The target is a Reelin domain-containing protein from Heterotremata, possibly a single domain of it.

Target sequence: MNRMMTMCGVAALLAVGVTAYPTGAPSSVCDDPFMEPTYHRDYLNATGYNNTNQYTLRSSPAEGRPGIVEVTLTGAPFKGFVVRASTPGENNEGEFIVDEDSQFHALHCSSNENAAVTHSSPEFKSSVKLLWRDNNSGNHVFQATVVPTIETYVINIFES

The binder is a 64-residue minibinder, which starts as: GLTREEQIVETRAEIAKEETVQRQLKARIRALGSGGEADYLRWFLAWVEWEIRESRADLRALLA

Predicted structure:
Amino acid sequence: MNRMMTMCGVAALLAVGVTAYPTGAPSSVCDDPFMEPTYHRDYLNATGYNNTNQYTLRSSPAEGRPGIVEVTLTGAPFKGFVVRASTPGENNEGEFIVDEDSQFHALHCSSNENAAVTHSSPEFKSSVKLLWRDNNSGNHVFQATVVPTIETYVINIFES
Amino acid sequence: GLTREEQIVETRAEIAKEETVQRQLKARIRALGSGGEADYLRWFLAWVEWEIRESRADLRALLA
């Protein structure tokens, strides 16, 4: 809680480390059935929680943008997240739309480019809005993992 | 809650843990060189280093 008061002054120094983040991050992050943040768990002994109902993941058609879905993740303050579209038993051709100036980064999950999105800054946030292109992907369910602090994570946040 | 002295001890312990992780990540990145995992670890290292700076600022405030 006390660290929320300092987040305004730090972003400029971290931009150097963050601007080099490419697509193609390891598949272990978004290919895991639960998207457990293995580096937080293994290096920091981060505590994992199963959906605490503090976070809401919703989707709706983007107004005026045929084929585009707006995906929102909202709730108690959090530093990090990963969102992906899960399509059990079906091919998923949909992709997140991320530009180079975005505060989000795309992840390459298995053979799917832009199949998941993660944050680029660990500043506290309470709302994230993403755009997903539905390339006739059939049935899909959006799923999130949230990282409220570097030492905690919440899995199994499904679209409601 | 915690006394000021207990907060100082806890904050120093947190910095030490974070610095150990920093060293481990740097060594792993060096061993990998380049590639997607190394790039992701550099991103994660930047987050750990941000946390170290925040913890050091907290410590300075406690010691003031």

The site on the target includes a helical face (Y39, H40, Y43, L44), the stretch from Y21 to D31, and a patch of strands and loops around K79, H119, P122 and I150. All structures and binding effects described here are computed, not measured. Each mutant changes the working design, meaning the best binder so far, and is compared with it.

## Mutant 1

After changing E to W at position 14, does predicted binding go down?

Result: Yes, it goes down, so E14 stays. This glutamate in the binder's first helix lies near the like-charged target E151. Removing that repulsion might seem helpful, but the mutant cannot be placed reliably, leaving the decline unexplained.

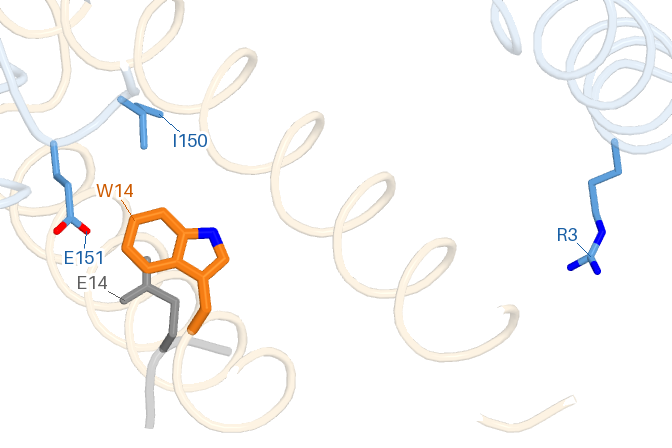
E to W at position 14, with the old side chain gray, the new one orange, and target R3, I150 and E151 blue. The close-ups each come from a single predicted structure, whose polar contacts are dashed; the text goes by what most predictions agree on, which may be fewer bonds.

## Mutant 2

If you tried F to Y at position 44, what would you anticipate for binding?

Result: A predicted decline. F44, in the binder's second helix, rests against target Y39 and H40. The mutant's placement is uncertain, but an added hydroxyl may be costly to bury there.

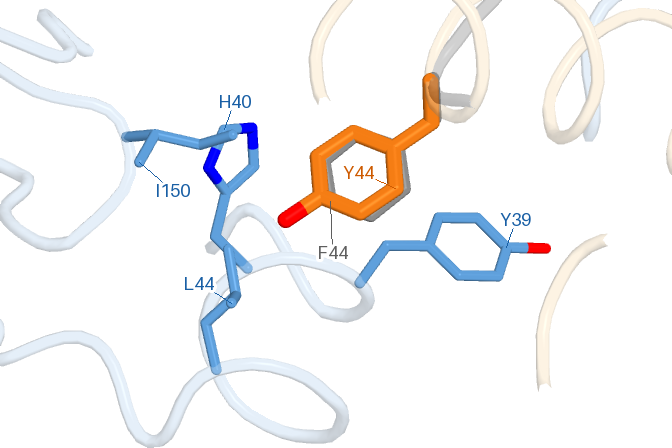
F to Y at position 44, overlaid on the earlier pose with target Y39, H40, L44 and I150.

## Mutant 3

Does E to V at position 37 weaken or strengthen the modelled association?

Result: It weakens it. Binder E37, on the second helix, hydrogen-bonds to target Y39. No dependable pose emerges, though valine's inability to make that bond is a plausible cause.

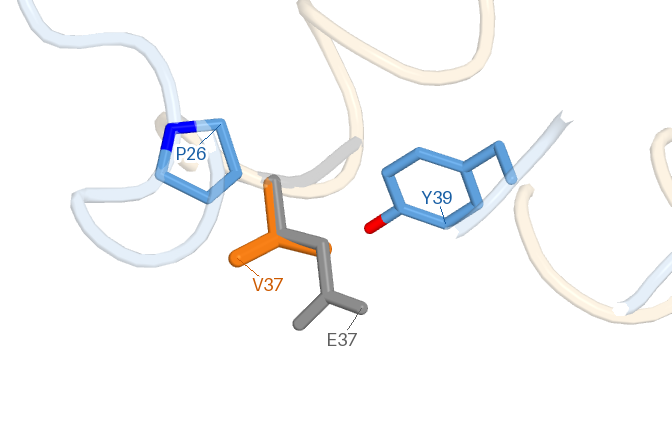
E to V at position 37, overlaid on the earlier pose with target Y39.

## Mutant 4

Does combining W to Y at position 47 with W to V at position 50 cost predicted affinity?

Result: Yes, it does. On the second helix, binder W47 nestles among target H40, K79, G80, H119, P122, V147 and I150, while binder W50 meets target P122. Smaller side chains probably cover less of this surface, but the new contacts are unknown and neither change can be blamed alone.

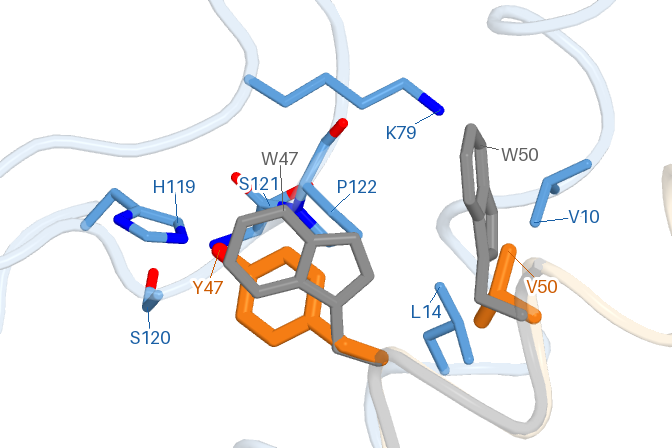
W to Y at position 47 and W to V at position 50, overlaid on the earlier pose with target K79, H119 and P122.

## Mutant 5

With E to F at position 51, does computed binding fall?

Result: Yes, it falls. Binder E51, on the second helix, forms a salt bridge with target K79 and touches target I150. The new arrangement is unresolved, but phenylalanine has no charge to offer the lysine.

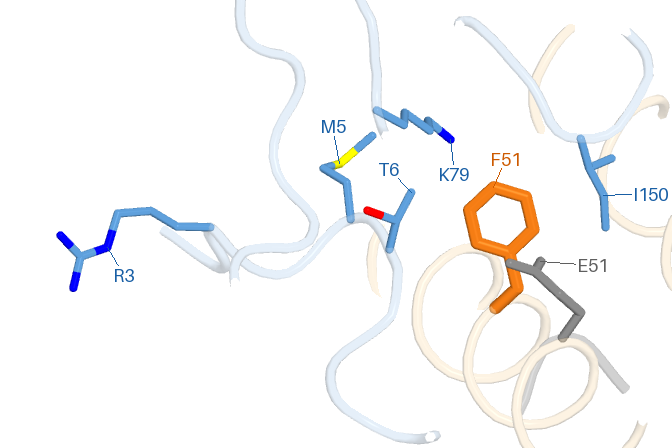
E to F at position 51, with target residues including K79 and I150.

## Mutant 6

What would you expect from W to T at position 43?

Result: A large predicted improvement, and this becomes the working design. On the second helix, the tryptophan leans on target H119, whereas threonine lies against target T23 and G24. The binder shifts: its Y40 gains a hydrogen bond to target S27 and contact with S28, and its L41 reaches target Y43. Meanwhile, binder K17 and Q24 let go of target L44 and Y43, respectively. A smaller residue may let the helix settle against the target loop.

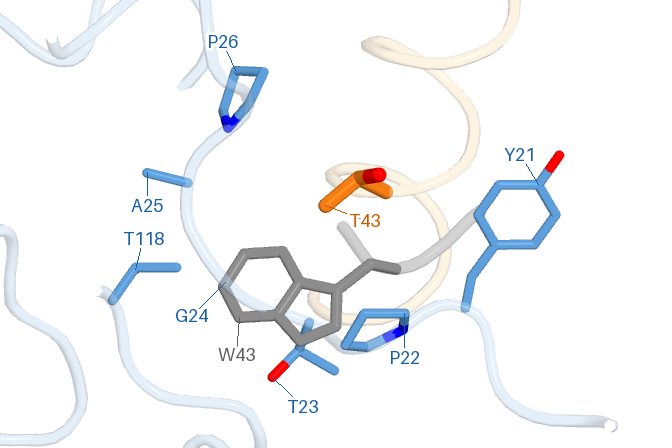
W to T at position 43, with target Y21 through P26.

## Mutant 7

Does E to Y at position 51 strengthen or weaken the predicted association?

Result: It weakens it greatly. No trustworthy pose replaces the glutamate's contacts with target K79 and I150. As with phenylalanine, losing the salt bridge is a likely cost.

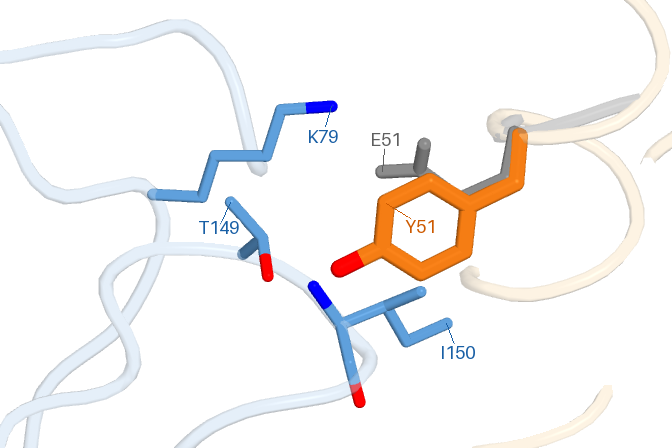
E to Y at position 51, overlaid on the earlier pose with target K79, T149 and I150.

## Mutant 8

Does the binder lose affinity with E to T at position 37?

Result: Yes, predicted affinity drops sharply. Threonine can hydrogen-bond, but may be too short to reach target Y39 as glutamate does. Like valine, it also branches near the backbone, which suits helices poorly. Without a reliable structure, both explanations are tentative.

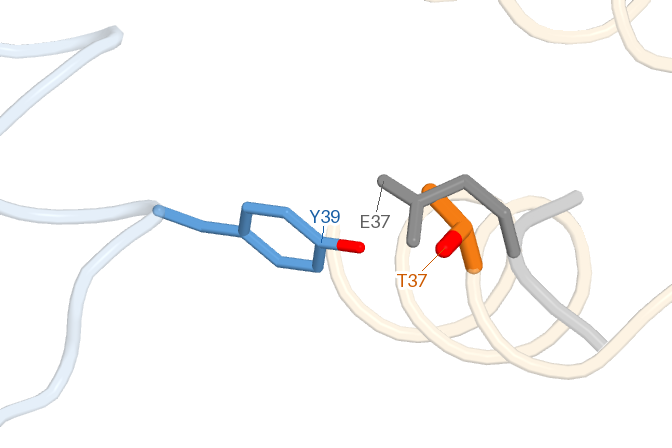
E to T at position 37, overlaid on the earlier pose with target Y39.

## Mutant 9

After L to F at position 41, does modelled binding go down?

Result: Yes, a long way. Binder L41, on the second helix, fits against target Y39 and Y43. A rigid ring might crowd these tyrosines, although the mutant's geometry is uncertain.

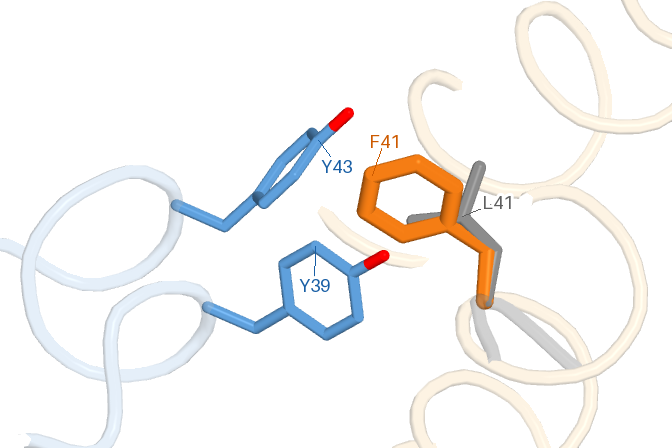
L to F at position 41, overlaid on the earlier pose with target Y39 and Y43.

## Mutant 10

If you tried T to Y at position 43, how would binding respond?

Result: With a large predicted decline. Threonine sits against target T23 and G24, while tyrosine only grazes target Y21. The binder moves, separating its Y40, R42 and W47 from target S28, Y21 and T23, respectively. Together with the tryptophan comparison, this suggests that large rings fit poorly here.

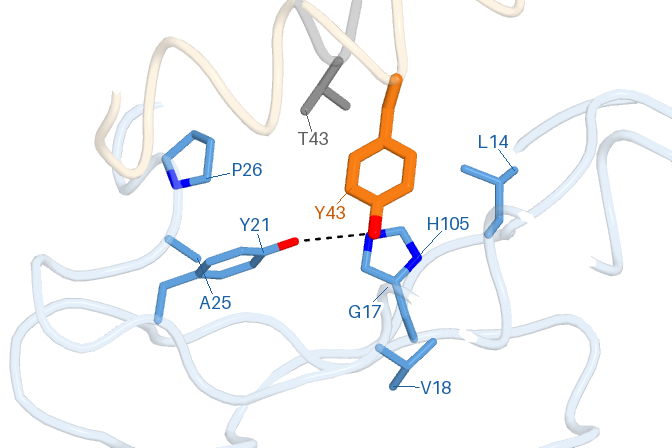
T to Y at position 43, with target residues including Y21, A25 and P26.

## Mutant 11

Does W to K at position 50 weaken or strengthen the computed association?

Result: It weakens it markedly. In the working design, binder W50 covers target P122 and E123. Lysine could in principle pair with that glutamate, but no convincing pose appears. A broad ring against the proline seems more useful.

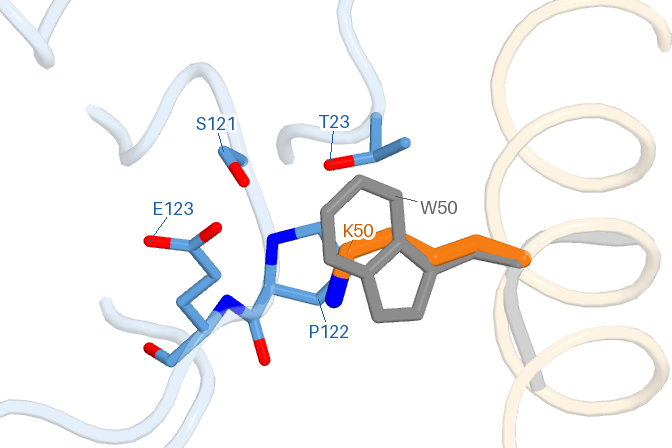
W to K at position 50, overlaid on the earlier pose with target P122 and E123.

## Mutant 12

Is affinity lost with F to H at position 44?

Result: Yes, the predicted loss is large. Binder F44 now contacts target Y39, H40, Y43 and L44. Histidine's placement is unclear, but it and tyrosine both add polarity where a nonpolar ring appears preferred.

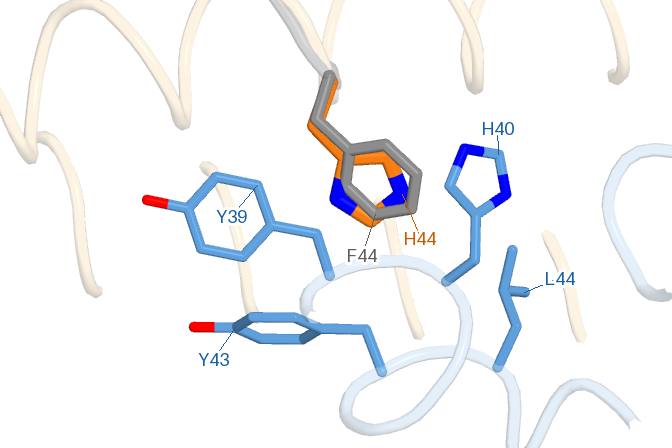
F to H at position 44, overlaid on the earlier pose with target Y39, H40, Y43 and L44.

## Mutant 13

After Y to D at position 40, does predicted binding go down?

Result: No, it goes up, and the change is kept. On the second helix, tyrosine touches target P26, S28 and Y39 and hydrogen-bonds to S27. Aspartate still touches P26 and Y39, and bonds to both serines and the S27 backbone. Its compact carboxylate seems well matched to these clustered donors. Binder K17 also regains its bond to the target L44 backbone, and binder Q24 returns to target Y43.

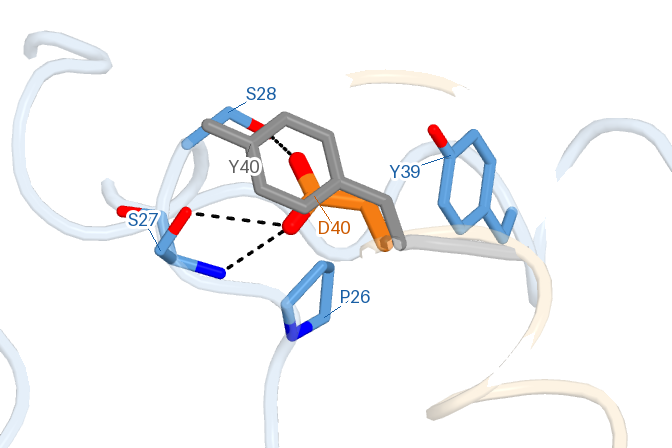
Y to D at position 40, with target P26, S27, S28 and Y39.

## Mutant 14

What would you anticipate from V to T at position 21 together with E to K at position 51?

Result: A steep predicted decline. Binder V21, on the first helix, touches target Y43 and L44, and binder E51 pairs with target K79. Threonine adds polarity to a greasy contact, and lysine could repel K79. The pose is unsettled, and the two effects cannot be separated.

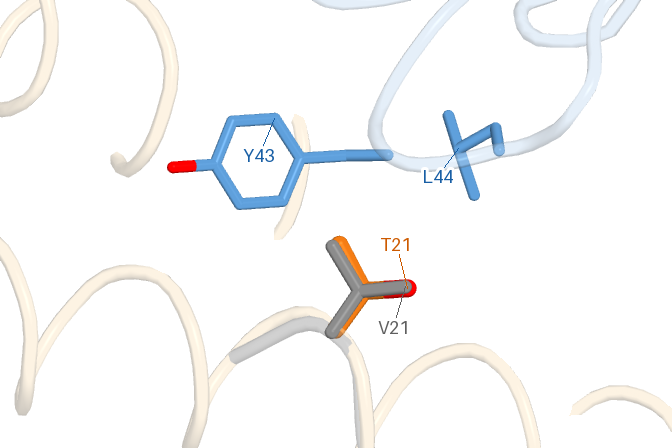
V to T at position 21, overlaid on the earlier pose with target Y43 and L44.

## Mutant 15

Does E to F at position 14 weaken or strengthen the modelled association?

Result: It strengthens it, and F14 joins the working design. The glutamate has no persistent target contact by now, whereas phenylalanine lies against target I150 and E151, probably burying useful surface. The gain comes despite binder E18 approaching the like-charged target E151 and binder E54 losing a salt bridge to target K79. Tryptophan's earlier decline may reflect its greater bulk or the different surrounding design.

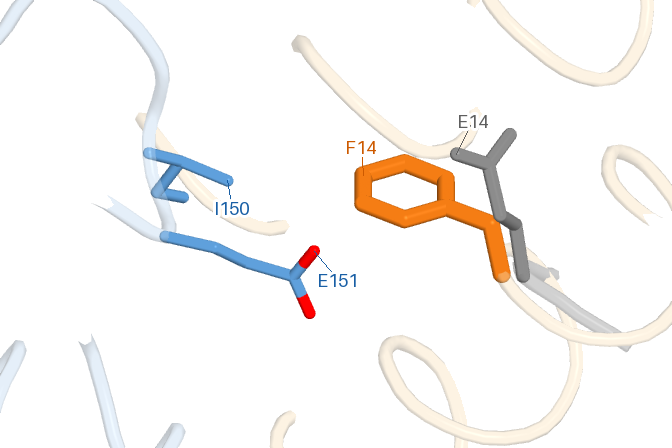
E to F at position 14, with target I150 and E151.

## Mutant 16

Does the binder lose affinity with E to L at position 18 plus G to R at position 36?

Result: No, it gains predicted affinity, and both changes are kept. On the first helix, leucine removes a negative charge near target E151 and only brushes target L44. On the second, where glycine has no lasting contact, arginine lies along target S27, hydrogen-bonds to its side chain and backbone, and forms a salt bridge with target D31. Binder D40 also adds contact with target S27 and a bond to the S28 backbone. Either change, or both, could be responsible.

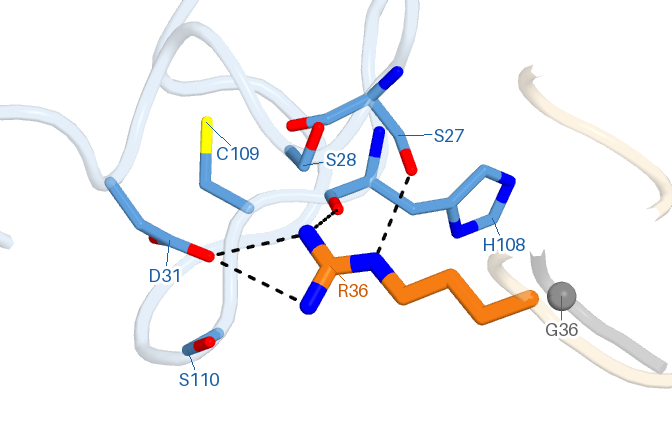
G to R at position 36, with target residues including S27, S28 and D31.

## What this target wants

Mutant 16 is the best design overall, predicted to bind far better than the start. It carries F14, L18, R36, D40 and T43.

Its sequence: GLTREEQIVETRAFIAKLETVQRQLKARIRALGSGREADDLRTFLAWVEWEIRESRADLRALLA

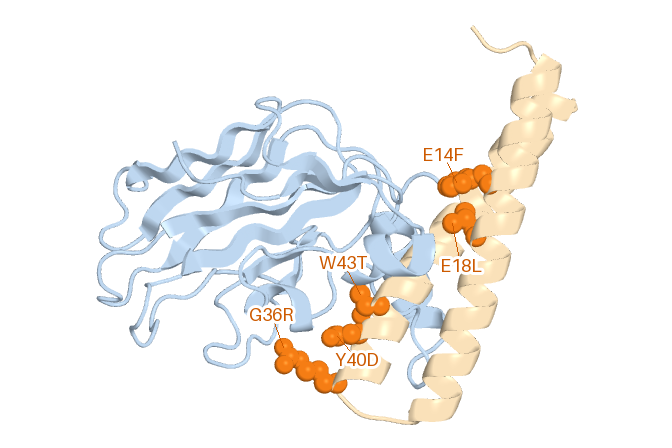
The whole final complex, with the target pale blue, the binder pale orange, and side chains that differ from the start as orange spheres.

The predictions favor a nonpolar core on the binder's second helix: L41 and F44 against the target's helical face, W47 in the strand-and-loop patch, and W50 over target P122. The first helix adds V21, Q24 and L25 against target Y43, F14 against target I150, and K17 paired with target E151.

Around that core, they favor small T43 beside target T23 and G24, and acidic binder residues with specific partners: E37 for target Y39, D40 for target S27 and S28, and E51 for target K79. Binder L18 and R36 are supported only as a pair.

They disfavor large rings at binder position 43, phenylalanine at 41, polar rings at 44, lysine at 50, short branched residues at 37, and giving up the negative charge at 51.